Scientist: A tyrosine stands out near the N terminus of our target, the toxin YoeB from Candidatus Gottesmanbacteria, on a strand beside two helices. The target sequence is: MPYIRLRPSFTRQLRKFTKKNIDKKEAVKEALRRFSLDPDYPSLHLEKLSGQKMWTMRIDSSNRLFFVWSDEGDAAIFFYVGSHDAYRIAK

The starting design, an 88-residue minibinder, is: EKTLAEKLLSAAQLIAIFSLLDADDDDDDDDESLIEKLFDSMKDFIKDEIKKIKKDSDSDKELIKAAQQLYDLLENNGLGAEWFFDKN

A model of the two together, with the target as the first chain:
């Protein structure tokens, strides 16, 4: 049962991503609930990106939450929400 | 292995995020202020409930211990709103 931490910019991204979109709000809530109970919950499809320290979890067919593990390994630090292609372009 | 208090801290973090997602556009506070106020309210609530539970002669000592430990995690051990935000 990992702790959750947020980068400050992530909170603004998350609110923008979910603004006026109840389906996205519920998808994010459900994904985080499942992650908090069991990071290996099958629908999350938890995945480490090849050659990087970042991980993704699926929130719907097109969108993912992105995080890194803390140095202590006890917390997931969330830093981005969106599609994989949107993250690559914004990088 | 996480204690009951540490599991409850994880739940408090989810509640904070869900409240942020449900905040309306007409809320004047920024995101960090909303979460800070929520953590402060949770600390006050826990402190008050411990006080009430201790007055009950049949009180559950394990529940009081867990609630006190959660309050200490939030107030004294730095695992409140400031730790929740990774500013690095």
């Amino acid at each position: 049962m990992p702790y959750i931490r947020l980068r400050p910019s992530f909170t603004r991204q998350l609110r923008k991503f979910t603004k006026k979109n109840i389906d996205k709000k519920e998808a994010v809530k459900e994904a985080l609930r499942r992650f908090s109970l069991d990071p290996d919950y099958p629908s999350l499809h938890l995945e480490k990106l090849s050659g990087q320290k970042m991980w993704t979890m699926r929130i719907d067919s097109s969108n993912r939450l992105f995080f890194v593990w803390s140095d202590e390994g006890d917390a997931a630090i969330f830093f981005y929400v969106g599609s994989h292609d949107a993250y690559r372009i914004a990088k | 292995e996480k204690t009951l208090a540490e599991k409850l801290l994880s739940a408090a973090q989810l509640i904070a995020i869900f409240s942020l997602l449900d905040a309306d556009d007409d809320d004047d506070d920024d995101d960090e202020s909303l979460i800070e106020k929520l953590f402060d309210s949770m600390k006050d609530f826990i402190k008050d409930e411990i006080k009430k539970i201790k007055k009950d002669s049949d009180s559950d000592k394990e529940l009081i211990k867990a609630a006190q430990q959660l309050y200490d995690l939030l107030e004294n051990n730095g695992l409140g709103a400031e730790w929740f935000f990774d500013k690095n």

How do they meet?

Colleague: All structures and binding effects here are inferred by computation, not observed. That tyrosine, target Y3, touches both the binder's first helix and its C-terminal loop. The helix also lies against the target's helices, while the loop follows the strand. We compare each design with the reference, the best so far, initially the starting design.

Scientist: Binder W83, in that loop, rests against target Y3, R5 and A75 and makes a backbone hydrogen bond to R5. How would you classify the predicted effect of W83→D on affinity: enhancing, neutral or detrimental?

Colleague: Detrimental. D83 holds no steady contact with the target. A small, charged side chain probably cannot replace the broad indole surface, despite new contacts elsewhere.

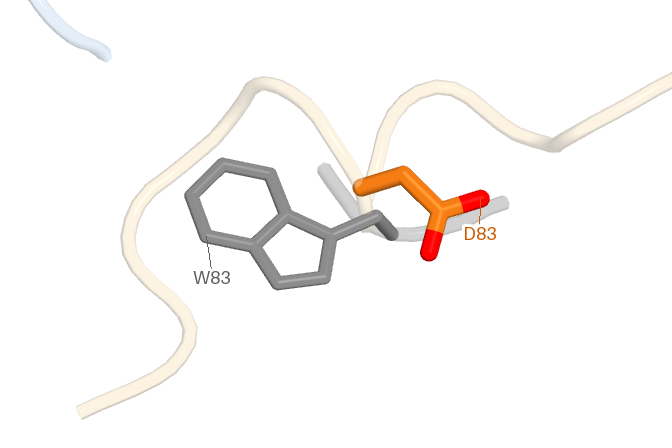
W83→D, with the old binder overlaid on the new pose, the old side chain gray and the new orange; target residues, otherwise blue, are too distant to draw. These views use one predicted model apiece and draw its polar contacts as dashes; some don't hold up in repeat predictions, and the text doesn't count them.

Scientist: Binder D86 forms salt bridges with target R5 and R7, touches I77 and pairs backbones with L6. Is D86→E predicted to strengthen or weaken binding?

Colleague: Predicted to weaken it. E86 keeps everything except the bridge to target R7. The shorter aspartate seems to position its charge to serve both arginines.

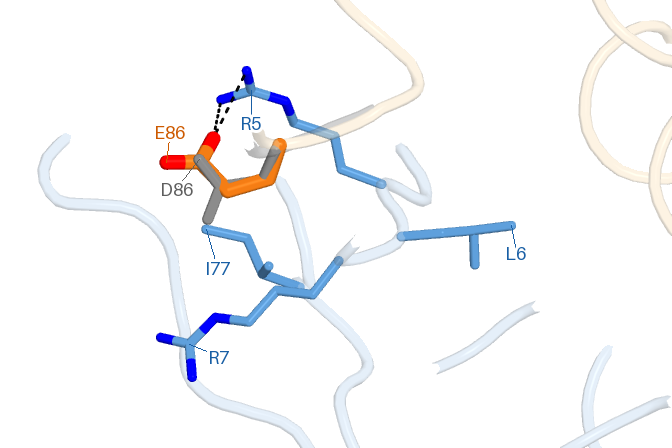
D86→E with target R5, L6, R7 and I77.

Scientist: In the binder's second helix, D31 touches target T11 and bridges to R15, while F39 has no steady partner. Binder F84 lies along target I4, R5 and L6, pairing backbones with L6. Does D31→E + F39→I + F84→I improve complementarity?

Colleague: No, predicted binding is about unchanged. The pose shifts: E31 meets target P8 and bridges to R12, I39 stays out of contact, and I84 only grazes target R5. Binder S10 gains a hydrogen bond to the backbone of target I4. Gains may offset losses in this altered pose.

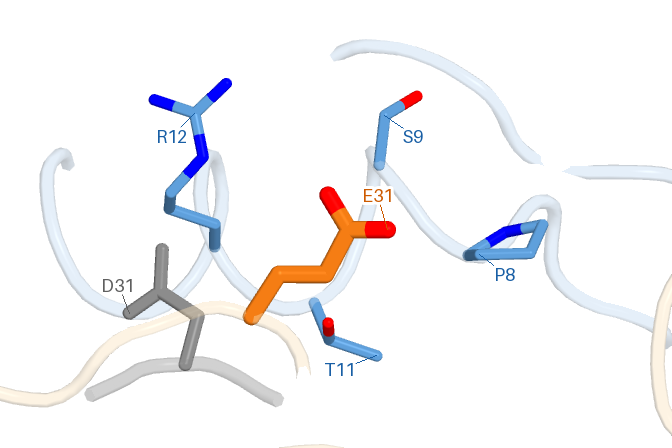
D31→E with target P8, S9, T11 and R12, the old binder overlaid on the new pose.

Scientist: Binder L20 touches target T11 and R15, binder L21 sits among target L14, T18, V28 and K29, and binder K87 meets target P8. Is L20→I + L21→M + K87→E enhancing, neutral or detrimental?

Colleague: Neutral, by prediction. I20 keeps target T11 and makes a backbone hydrogen bond to R15, M21 retains leucine's partners, and E87 hardly reaches target P8. The two hydrophobic replacements plausibly do much the same job as the originals.

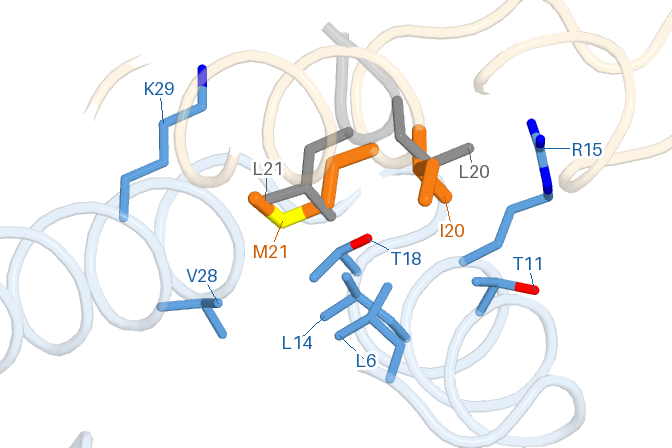
L20→I + L21→M with target L6, T11, L14, R15, T18, V28 and K29.

Scientist: S10, in the binder's first helix, touches only target M1. Should S10→M strengthen or weaken binding?

Colleague: Neither; predicted binding stays about the same. M10 reaches target M1, P2, Y3 and S36. Perhaps the cost of ordering a flexible methionine cancels the wider contact.

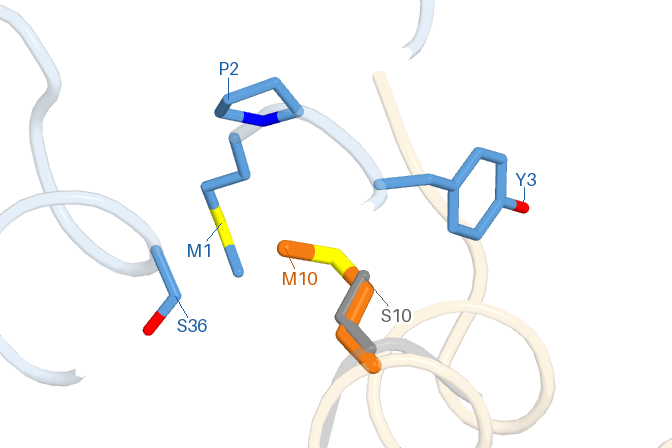
S10→M with target M1, P2, Y3 and S36.

Scientist: Binder W83 and F84 cover the target strand from Y3 to L6, and binder K87 touches target P8. Does W83→M + F84→L + K87→L improve the fit?

Colleague: No, predicted binding worsens. M83 just brushes target I4 and R5, L84 holds only target L6, and L87 skims target P8. Binder D86 also loses its bridge to target R5. Losing both aromatic rings is a likely cause, though the edits aren't separated here.

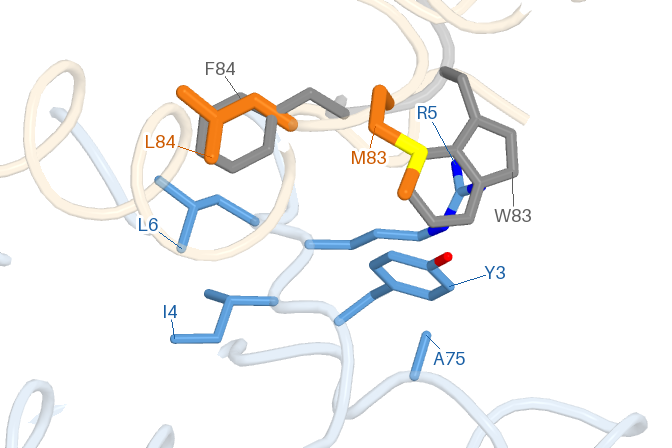
W83→M + F84→L with target Y3, I4, R5, L6 and A75.

Scientist: Binder E6 touches target Y3, binder L14 lies against target L32, R33 and S36, and binder L21 sits by target T18 and V28. How would you classify E6→D + L14→F + L21→M?

Colleague: Detrimental to predicted affinity. D6 adds a hydrogen bond to target Y3, F14 trades target R33 for I4, and M21 loses target T18. Binder L9 and Q13 leave target Y3. Since M21 appears in a neutral design, I suspect the bulkier F14 or the shorter D6.

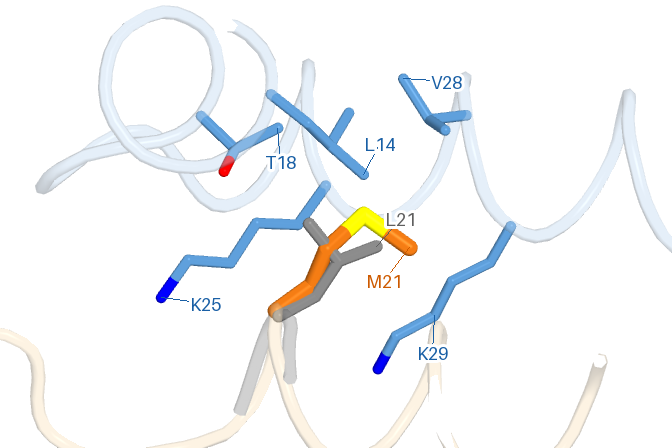
L21→M with target L14, T18, K25, V28 and K29.

Scientist: Binder L14 leans on the target helix around L32, binder D22 bridges to target K29, and binder F85 touches target T11. Is L14→N + D22→K + F85→Q predicted to strengthen or weaken binding?

Colleague: To weaken it greatly. No reliable pose emerges, so new contacts can't be described. Two hydrophobic side chains turn polar and a salt-bridging charge reverses; any of these could contribute.

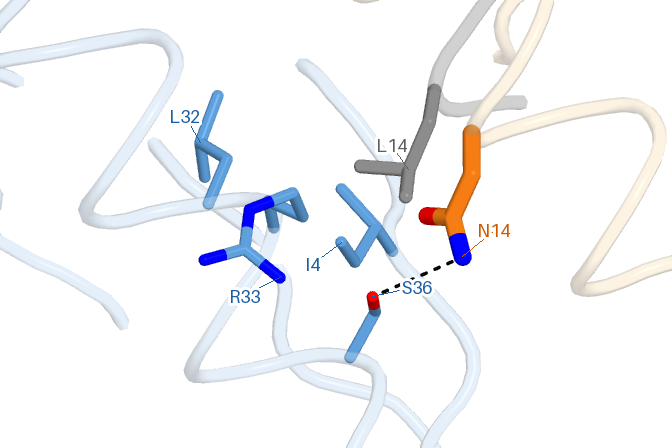
L14→N with target I4, L32, R33 and S36.

Scientist: Take binder L14→N alone, replacing the leucine against target L32, R33 and S36. Does it improve complementarity?

Colleague: No, predicted binding worsens sharply, again without a trustworthy pose. This edit suffices for a large loss, probably because asparagine puts a polar amide against a hydrophobic patch and also suits a helix poorly.

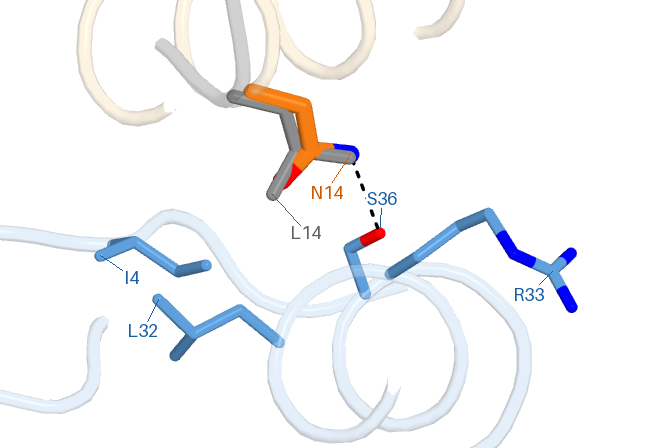
L14→N alone, with target I4, L32, R33 and S36.

Scientist: Back to binder S10, beside target M1. Is S10→I enhancing, neutral or detrimental?

Colleague: Enhancing, in the prediction, and this design becomes the reference. I10 covers target M1, P2 and Y3. Binder L14 gains target I4, while binder Q13 loses target Y3. Methionine reaches further without benefit, so the advantage may lie in isoleucine's compact, less flexible shape.

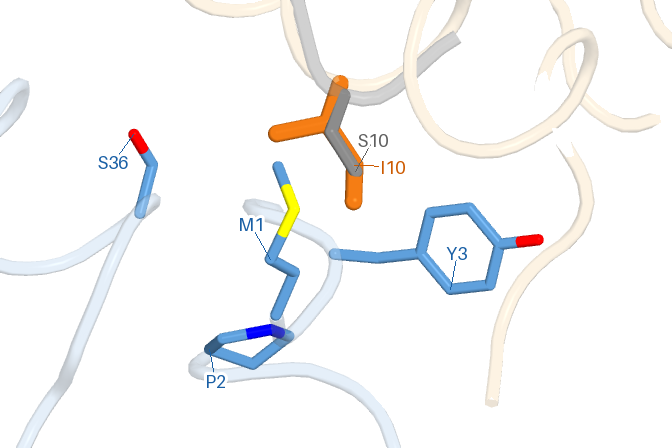
S10→I with target M1, P2, Y3 and S36.

Scientist: I35, in the binder's second helix, only grazes target L6 and T11. Is I35→M expected to strengthen or weaken binding?

Colleague: Expected to weaken it greatly. M35 has no steady target contact, but so small a change doesn't explain the loss. Isoleucine might support the binder's own packing.

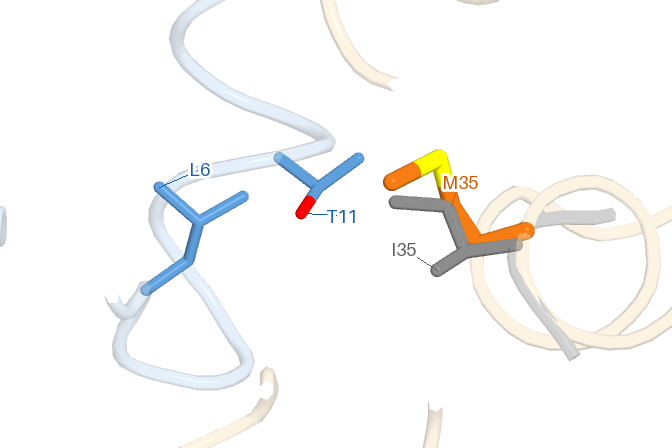
I35→M with target L6 and T11.

Scientist: Binder Q13 touches target I4 and hydrogen-bonds to its backbone. Binder D31 meets target T11 and R15, and binder F84 spans target I4 to L6. Does Q13→T + D31→E + F84→L improve the fit?

Colleague: No, computed binding worsens. T13 touches target I4 without the hydrogen bond, and L84 loses I4. E31 keeps its bridge to target R15 and adds contact with R12. The losses along the strand probably outweigh any gain.

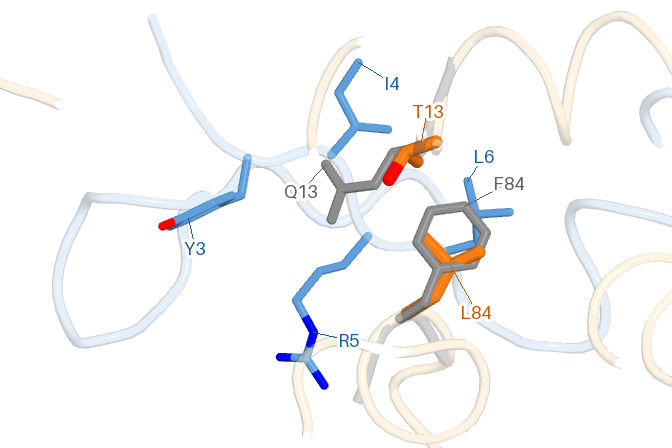
Q13→T + F84→L with target Y3, I4, R5 and L6.

Scientist: Binder D31 touches target T11 and bridges to R15, binder L34 has no steady partner, and binder L79 brushes target Y3. How would you classify D31→E + L34→I + L79→F?

Colleague: Enhancing for predicted affinity, so all three edits join I10 in the reference. E31 lies across target T11, R12 and R15, keeping the bridge. I34 grazes target R15, F79 has no steady target contact, and binder E32 and F85 gain target P8. Glutamate's reach may help, but no edit can be credited alone.

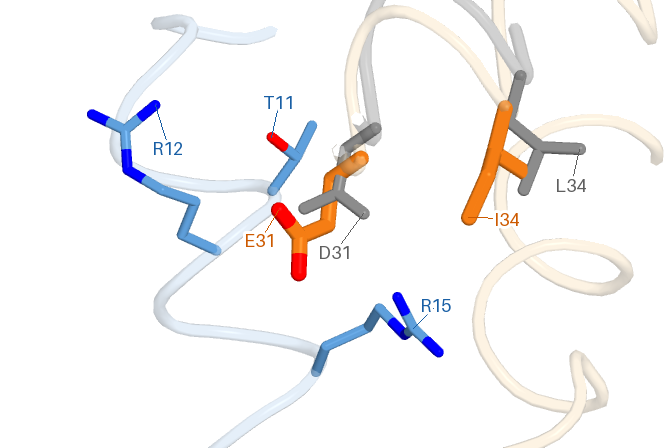
D31→E + L34→I with target T11, R12 and R15.

Scientist: Binder F84 still covers target I4, R5 and L6. Is F84→L alone predicted to strengthen or weaken binding?

Colleague: Predicted to weaken it greatly. L84 keeps only target L6, backbone pairing included. Binder I17 loses target L32, and the new contacts with target P8 vanish. The ring seems to brace this pose. The neutral design containing I84 has other edits and a shifted pose, which may compensate.

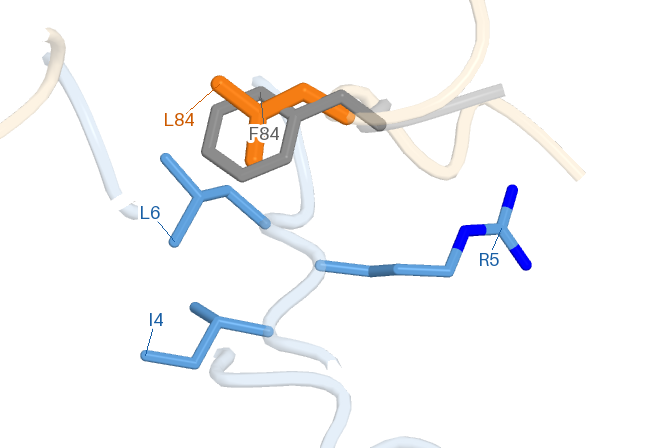
F84→L with target I4, R5 and L6.

Scientist: F18, in the binder's first helix, now rests on target K29 and L32. Does F18→A improve complementarity?

Colleague: No, modelled binding worsens. A18 retains only target K29. A methyl group is probably too small to cover the hydrophobic L32 as well.

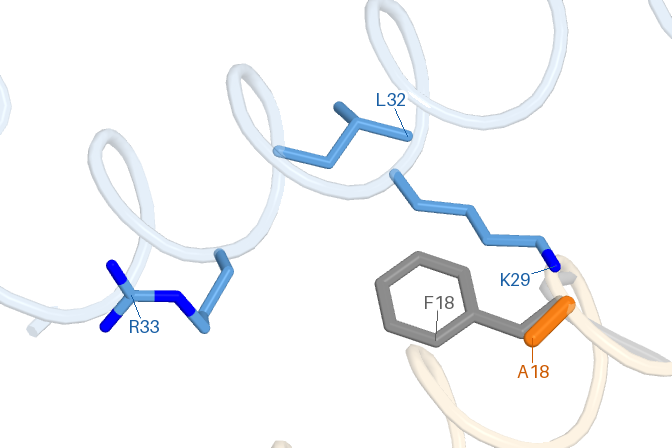
F18→A with target K29, L32 and R33.

Scientist: Binder Q13 lies against target I4 and hydrogen-bonds to its backbone. Is Q13→T alone enhancing, neutral or detrimental?

Colleague: Detrimental, by prediction. T13 loses the bond and scarcely reaches target I4, although binder E6 gains a hydrogen bond to target Y3. Threonine is likely too short to span the gap from helix to strand.

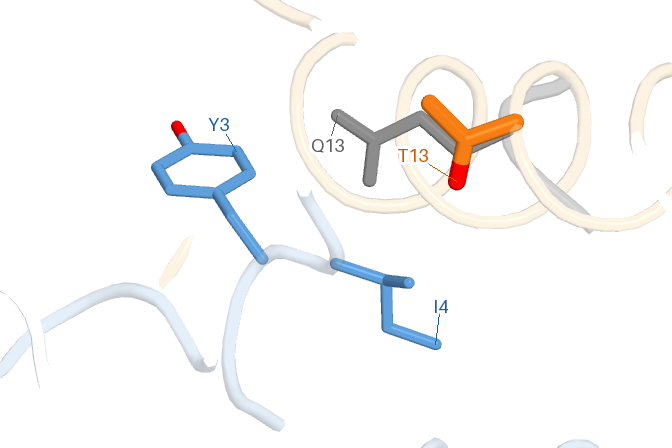
Q13→T with target Y3 and I4.

Scientist: Which design comes out best overall?

Colleague: The one carrying S10→I + D31→E + L34→I + L79→F. It is predicted to bind far better than the start, with a confidently modelled interface. Its sequence is: EKTLAEKLLIAAQLIAIFSLLDADDDDDDDEESIIEKLFDSMKDFIKDEIKKIKKDSDSDKELIKAAQQLYDLLENNGFGAEWFFDKN

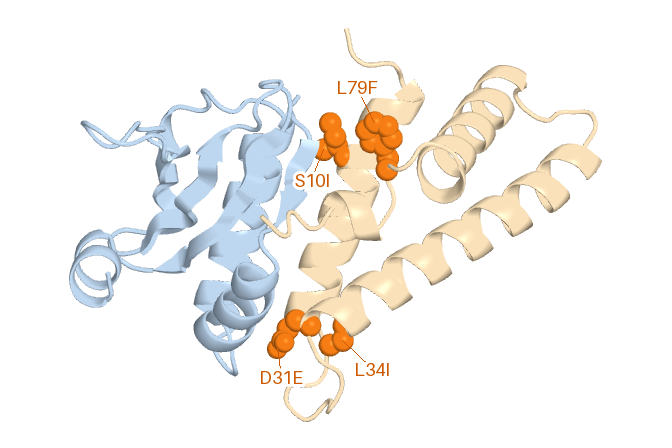
The final complex, with the target pale blue, the binder pale orange and the side chains that differ from the start as orange spheres.

Scientist: So what does this target want from a binder?

Colleague: The predictions favor gripping its N-terminal strand with both helix and loop. In the binder's loop, that means aromatic W83 and F84 over target Y3 to L6, and the short acid D86 bridging target R5 and R7. In the first helix, it means compact, hydrophobic I10 against target M1 to Y3, and Q13, long enough to hydrogen-bond to the backbone of target I4.

Against the target's helices, they favor hydrophobic binder L14 and F18 around target L32. The best design also sets binder L21 by target V28, and the acids D22 and E31 against target K29 and R15, though their separate contributions are untested. Binder I35 is worth keeping despite its slight contact.

The predictions argue against making binder position 14 polar, removing the rings at 18, 83 or 84, shortening Q13 or lengthening D86. Extra contact alone, as binder M10 shows, need not improve predicted binding.